The target is a DUF1902 domain-containing protein from Alphaproteobacteria.

Target sequence: MTREKSSSFTVTATWDAEAGVFTSQSDVPGLHVEAATFDEFVDLVRDLAPEMIADNRPDLKGPFSIHIEARRDLVLPAA

Starting nanobody, numbered sequentially along the chain: EVQLVESGGGLVQPGGSLRLSCAASGFTFSSYIMAWFRQAPGKEREGVSGIIPSSGRTYYADSVKGRFTISSDNAKNTVYLQMNSLRPEDTAVYYCAREDRFRYGLILMEFADYWGKGTLVTVSS

Predicted starting complex, target first:
Amino acid sequence: MTREKSSSFTVTATWDAEAGVFTSQSDVPGLHVEAATFDEFVDLVRDLAPEMIADNRPDLKGPFSIHIEARRDLVLPAA
Amino acid sequence: EVQLVESGGGLVQPGGSLRLSCAASGFTFSSYIMAWFRQAPGKEREGVSGIIPSSGRTYYADSVKGRFTISSDNAKNTVYLQMNSLRPEDTAVYYCAREDRFRYGLILMEFADYWGKGTLVTVSS
Repeated sequence: MTREKSSSFTVTATWDAEAGVFTSQSDVPGLHVEAATFDEFVDLVRDLAPEMIADNRPDLKGPFSIHIEARRDLVLPAA
Repeated sequence: EVQLVESGGGLVQPGGSLRLSCAASGFTFSSYIMAWFRQAPGKEREGVSGIIPSSGRTYYADSVKGRFTISSDNAKNTVYLQMNSLRPEDTAVYYCAREDRFRYGLILMEFADYWGKGTLVTVSS
């Protein structure tokens, strides 16, 4: 049995220590979100991405898969 | 061309109500965050309320929580601000804005890319 392929997107939540939020980079067109926690970040992606994909990529059919990953760099003190 | 047209401002007594409307055109309404800002004379413009029309998630400044309600009619590309229990300090020009970025829980001027011309709300005896 062949499963129908789904479109896949990636949203990266990158920590901005100066602003104290995760900021977004993604292949979802027009998705620009920021949040203090990863859970809040995921909430915004869930709120916004479906309509942004539908509006900017009407050639794509659902269901969509969104991979959300977090990225945070640490700069460790010298002692 | 993106246009945002506010209406519904006017003079009202303290404790009264007004409903503001923001008719949006020239873009896909549901792909953005829509917000109301206000600016009282001699003060900085401040965020009042915001909505994500696609999900219905709403945000309010602490000073208006429980008194103001933001909503949208996505079929009409229109955002509303129902203002109840109005106070003299709510006197301001109210602006509709489209935001192309969003920080959870906040409505920020620097995230707005288009603004309406504003509608004046005066709360006075």

Every structure and every effect on binding described here comes from computation rather than experiment.

## Candidate 1: S55H and D100L

With S55H in CDR2 and D100L in CDR3, computed binding goes down sharply. Originally, binder S55 rests against target D47, while binder D100 grazes target G30 and H32. The candidate cannot be placed reliably on the target, so the cause is unclear. The starting nanobody remains the parent sequence, on which the next candidate is built.

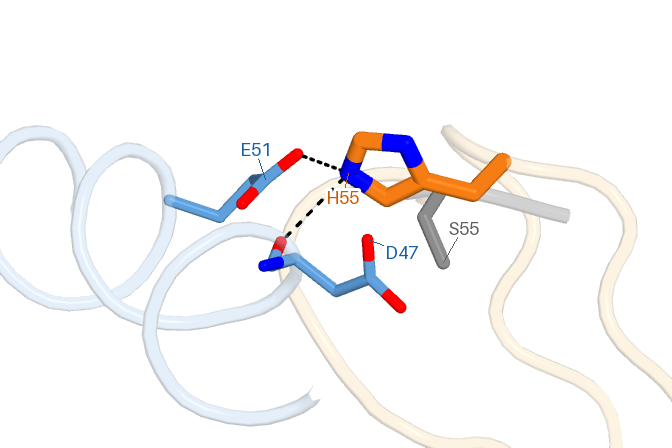
S55H beside target D47 and E51, with the old side chain gray, the new one orange and target residues blue. These views use one predicted model apiece and draw its polar contacts as dashes; the text counts only contacts that most of the models share.

## Candidate 2: I33V and L106A

Pairing I33V in CDR1 with L106A in CDR3 is expected to enhance affinity. The shorter valine gives up isoleucine's contact with target L48, and binder position 106 has no consistent partner before or after. These contacts do not explain the gain. Both substitutions enter the parent sequence.

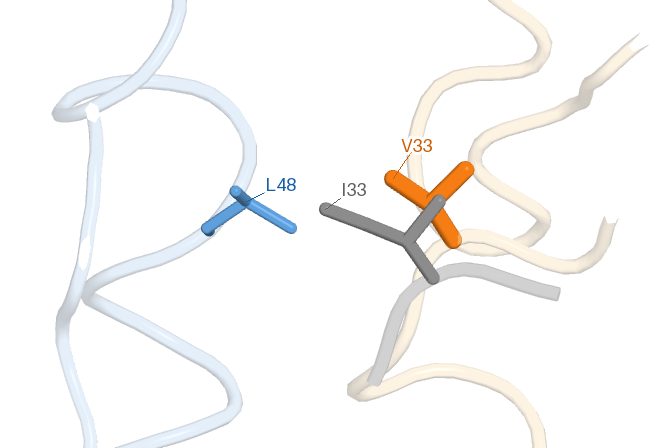
Binder I33V beside target L48.

## Candidate 3: T28I and F102L

T28I in CDR1 and F102L in CDR3 send computed binding far down. Binder position 28 still touches target D55 but loses its hydroxyl. Binder L102 keeps the backbone hydrogen bonds to target H32 and E34, while its side chain meets target L44 instead of V33 and L48. Binder R101 also loses its salt bridge to target E34. Either substitution could be responsible, and neither is kept.

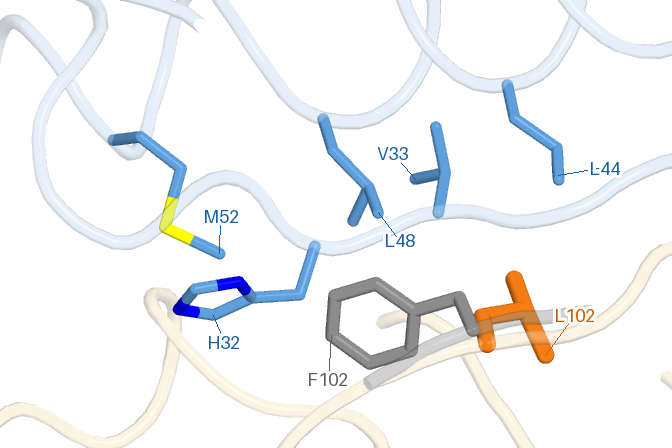
F102L among target H32, V33, L44, L48 and M52.

## Candidate 4: R103K and F111L

The CDR3 substitutions R103K and F111L are expected to reduce affinity greatly. In the parent sequence, R103 lies against target V21 and forms a salt bridge with target E34, which binder F111 brushes. Lysine keeps the charge but lacks arginine's flat guanidinium group. That may matter, although the rejected pair yields no dependable structure to confirm it.

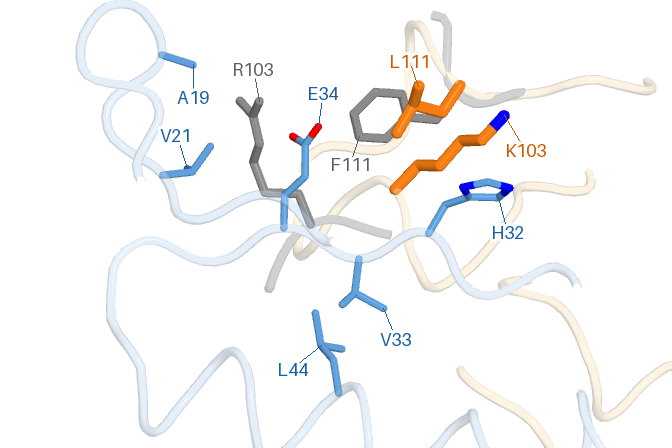
R103K and F111L, overlaid on the parent pose, near target V21, H32 and E34.

## Candidate 5: S31D and F102L

When S31D in CDR1 accompanies F102L, computed binding drops steeply. Binder S31 had formed a hydrogen bond with target D55, and an aspartate there plausibly repels this acidic neighbor. The new binding mode is uncertain, however, and the binder also loses the F102 ring. The pair is discarded.

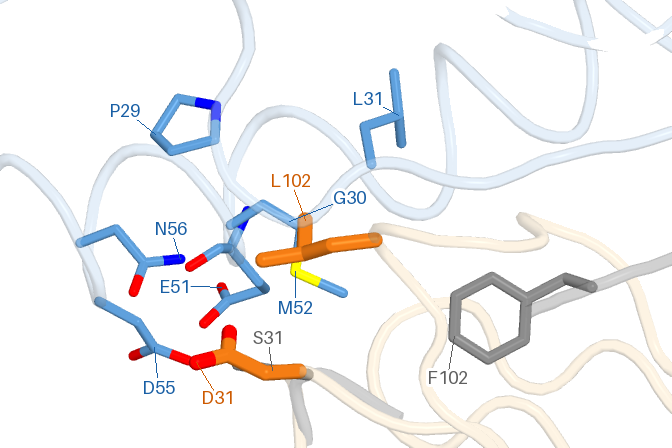
S31D and F102L, overlaid on the parent pose, near target L31, E51, M52 and D55.

## Candidate 6: R57G and F102Y

R57G in CDR2 together with F102Y is expected to reduce affinity severely. Glycine removes the side chain that forms a salt bridge with target D47, while tyrosine adds a hydroxyl to a ring nestled against target V33 and L48. No trustworthy pose emerges, and the parent sequence stands.

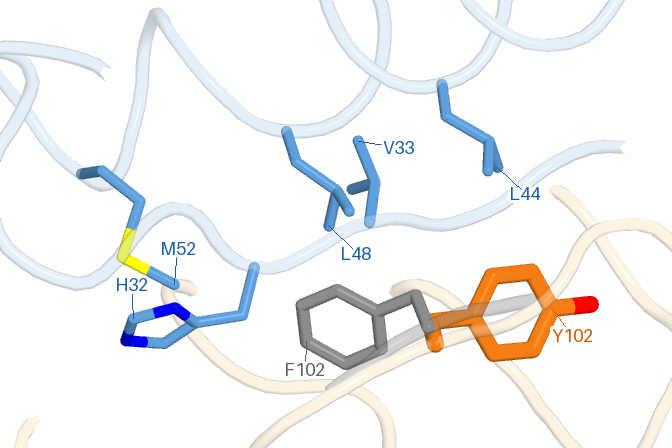
F102Y among target H32, V33, L44, L48 and M52.

## Candidate 7: S54T and R57F

Computed binding goes down markedly with S54T and R57F, both in CDR2. Binder F57 lies across target L44, D47 and L48 but cannot form arginine's salt bridge. Binder position 54 trades its hydrogen bond to the target D47 backbone for one to D55. The nanobody shifts, and its T28 and S31 let go of target D55. The added hydrophobic contact apparently does not make up for these losses, and neither substitution is retained.

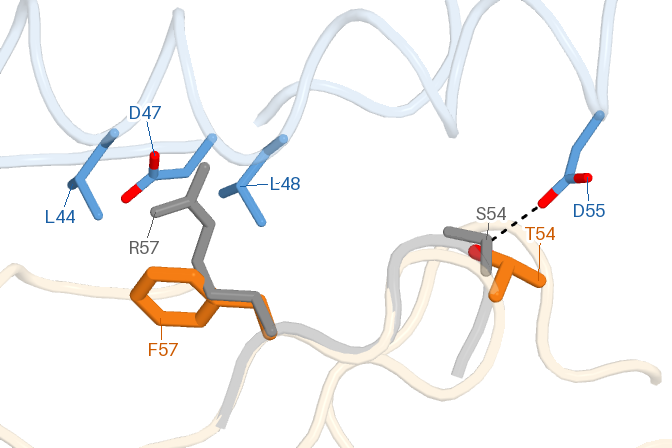
S54T and R57F near target L44, D47, L48 and D55, with the parent overlaid on the new pose.

## Candidate 8: S55N and R103Y

Combining S55N with R103Y brings a large fall in computed binding. Asparagine enlarges the side chain beside target D47, and tyrosine removes the positive charge paired with target E34. The missing salt bridge is a plausible cause, but the new contacts are unresolved. The parent sequence is unchanged.

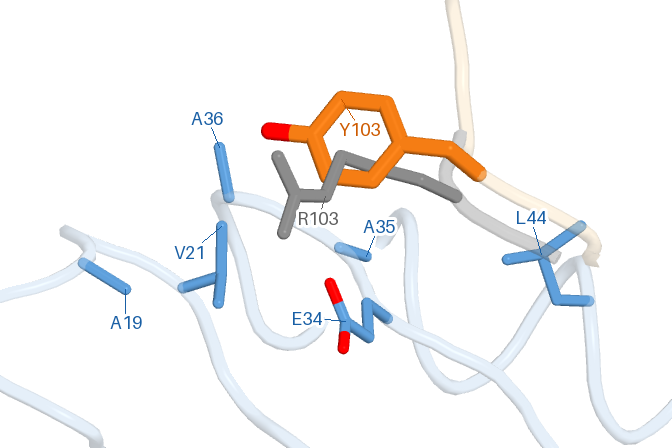
R103Y near target V21, E34 and A35.

## Candidate 9: T28R and R57Y

T28R with R57Y is expected to reduce affinity substantially. Binder R28 gains salt bridges to target E51 and D55, whereas binder Y57 scarcely reaches target D47, the former partner of R57. Positive charge elsewhere along this acidic helix thus seems unable to stand in for arginine at position 57. Both substitutions are dropped.

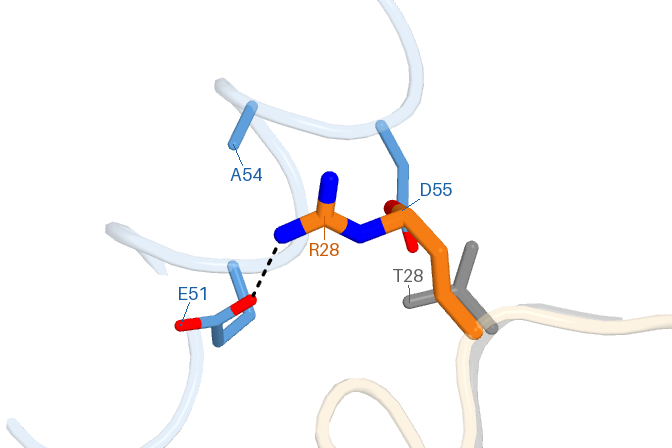
T28R beside target E51, A54 and D55.

## Candidate 10: F102Y and R103T

With F102Y and R103T side by side, computed binding goes far down. Threonine is short and neutral, so it cannot reproduce arginine's salt bridge to target E34 and may not reach V21. Without a reliable model, its effect cannot be separated from that of the added hydroxyl at binder position 102. Neither is kept.

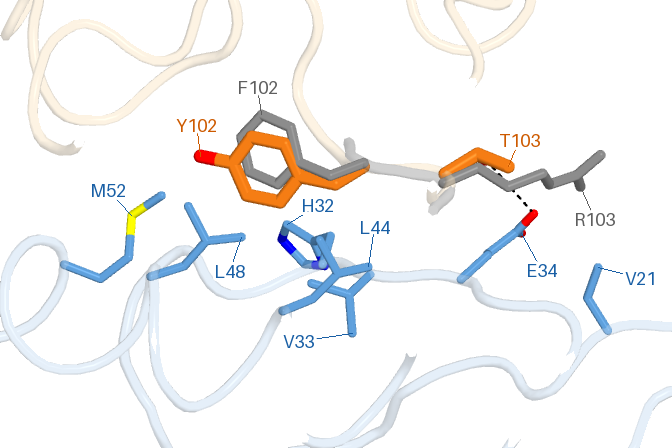
F102Y and R103T near target V21, V33, E34 and L48.

## Candidate 11: R103Y and Y104H

R103Y and Y104H in CDR3 are expected to reduce affinity sharply. In the parent sequence, Y104 pairs its backbone with target E34 and sets its ring against target A35, E40 and L44. The smaller, more polar histidine may cover this patch poorly, and the R103 salt bridge is removed too. The candidate has no well-defined pose and is set aside.

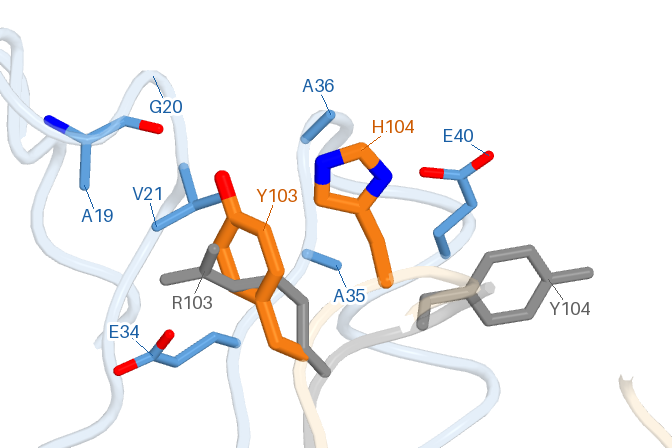
R103Y and Y104H, overlaid on the parent pose, near target V21, E34, A35 and E40.

## Candidate 12: S30R and Y104H

S30R in CDR1 combined with Y104H lowers computed binding greatly. Binder S30 had formed a hydrogen bond with target E51. Arginine could in principle pair with that glutamate, but the complex is too uncertain to tell. The recurrence of Y104H casts suspicion on histidine without isolating it, and the parent sequence stays.

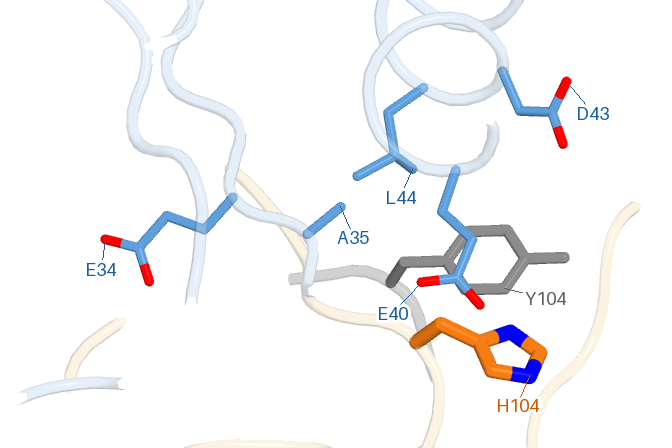
Y104H, overlaid on the parent pose, near target E34, A35, E40 and L44.

## Candidate 13: E99L and F102Y

With E99L and F102Y in CDR3, computed binding goes up. Binder Y102 preserves the backbone bonds to target H32 and E34, and its ring moves from target V33 and L48 to L44. Binder V33 now meets target L48, binder S55 gains a hydrogen bond to target D47, and binder S31 switches its bond from target D55 to the E51 backbone.

Binder position 99 makes no lasting target contact in either form, though removing a negative charge may help against an acidic surface. Tyrosine at 102 is evidently acceptable in this setting, so candidates 6 and 10 may have suffered from their lost arginines or from lacking E99L. Both substitutions join the parent sequence.

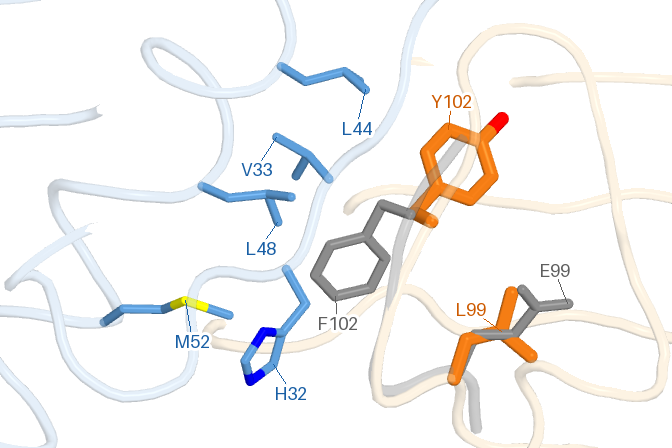
E99L and F102Y with target H32, V33, L44, L48 and M52.

## Candidate 14: Y102S and Y104W

Introducing Y102S and Y104W is expected to reduce affinity heavily. Both binder tyrosines had leaned on target L44. Serine removes one ring and tryptophan enlarges the other, possibly leaving a gap beside a crowded spot, although no credible pose shows this. The pair is rejected.

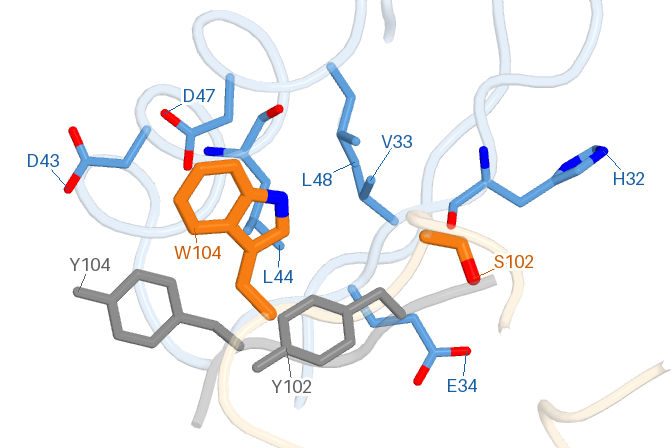
Y102S and Y104W, overlaid on the parent pose, near target H32, E34, L44 and L48.

## Candidate 15: Y102K and Y104H

Y102K with Y104H drives computed binding steeply down. Lysine brings a charge to the position facing hydrophobic target L44, and histidine offers less surface than tyrosine. Poorer packing is a reasonable inference, but the new arrangement is unknown. The parent sequence keeps both tyrosines.

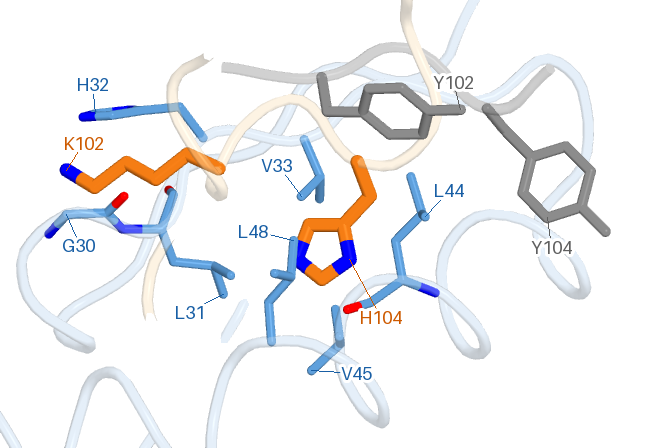
Y102K and Y104H, overlaid on the parent pose, near target H32, V33, L44 and L48.

## Candidate 16: S30V and F111Y

S30V in CDR1 and F111Y in CDR3 are expected to enhance affinity. Binder Y111 stays against target E34 and adds a hydrogen bond to it, presumably through the new hydroxyl. Binder V30 loses serine's hydrogen bond to target E51 but still touches that residue, while binder S54 no longer does. The new bond may outweigh these losses, though valine could also contribute. Both are carried forward.

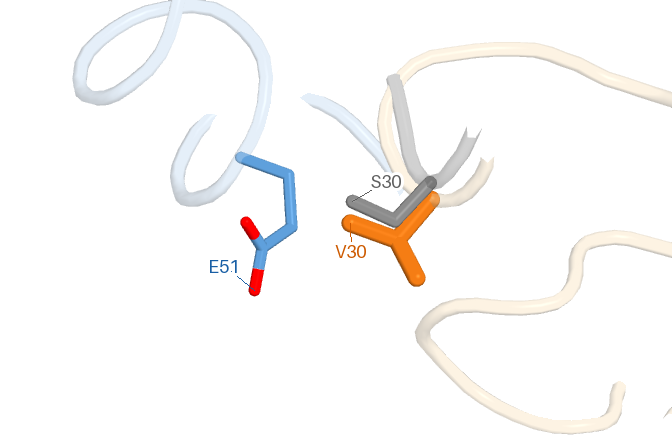
S30V beside target E51.

## Candidate 17: S54K and Y111H

After S54K and Y111H, computed binding goes down. Binder K54 forms a salt bridge with target E51 in place of serine's hydrogen bond to the target D47 backbone. Binder H111 only skims target E34, losing tyrosine's bond. The new charge pair seems insufficient compensation, and the parent sequence is retained.

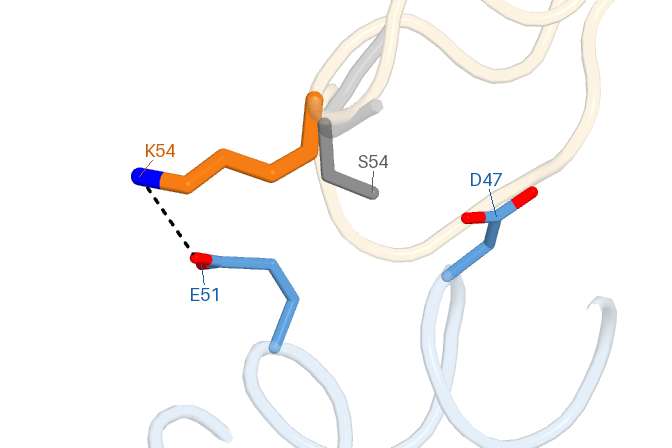
S54K beside target D47 and E51.

## What the predictions favor

Candidate 16 is the best design overall. It carries S30V, I33V, E99L, F102Y, L106A and F111Y, its interface is confidently modelled, and its computed binding is far above that of the starting nanobody.

Final sequence: EVQLVESGGGLVQPGGSLRLSCAASGFTFVSYVMAWFRQAPGKEREGVSGIIPSSGRTYYADSVKGRFTISSDNAKNTVYLQMNSLRPEDTAVYYCARLDRYRYGAILMEYADYWGKGTLVTVSS

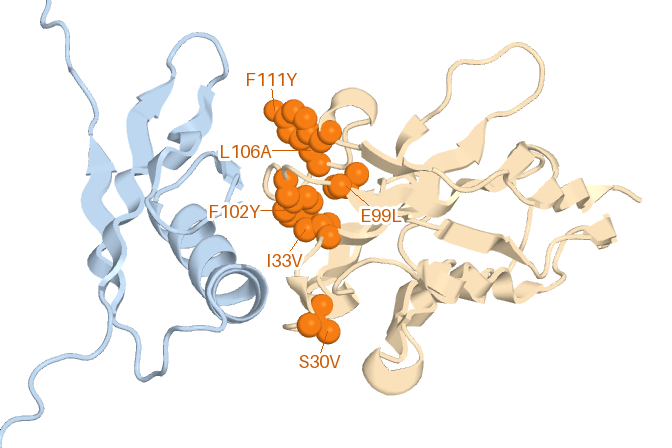
The final complex, with the target pale blue, the binder pale orange and side chains that differ from the start as orange spheres.

The predictions favor a CDR3 whose positions 102 and 104 pair backbone to backbone with the target strand at H32 and E34, while their aromatic rings, both tyrosine in the best design, cover target L44. Target E34 also takes a salt bridge from binder R103 and a hydrogen bond from binder Y111.

Along the target's acidic helix, the models favor binder R57 for salt bridges to D43 and D47, and small hydroxyl-bearing residues at binder positions 28, 31, 54 and 55. Binder V33 and I52 supply hydrophobic contact with target L48, and binder V30 rests on target E51.

The changes to avoid, on these predictions, are replacing binder R57, R103 or Y104, removing the ring at 102, and placing an acid at 31. New salt bridges elsewhere do not rescue the candidates that lose established polar contacts. Because every substitution comes in a pair, these preferences remain inferences from combinations.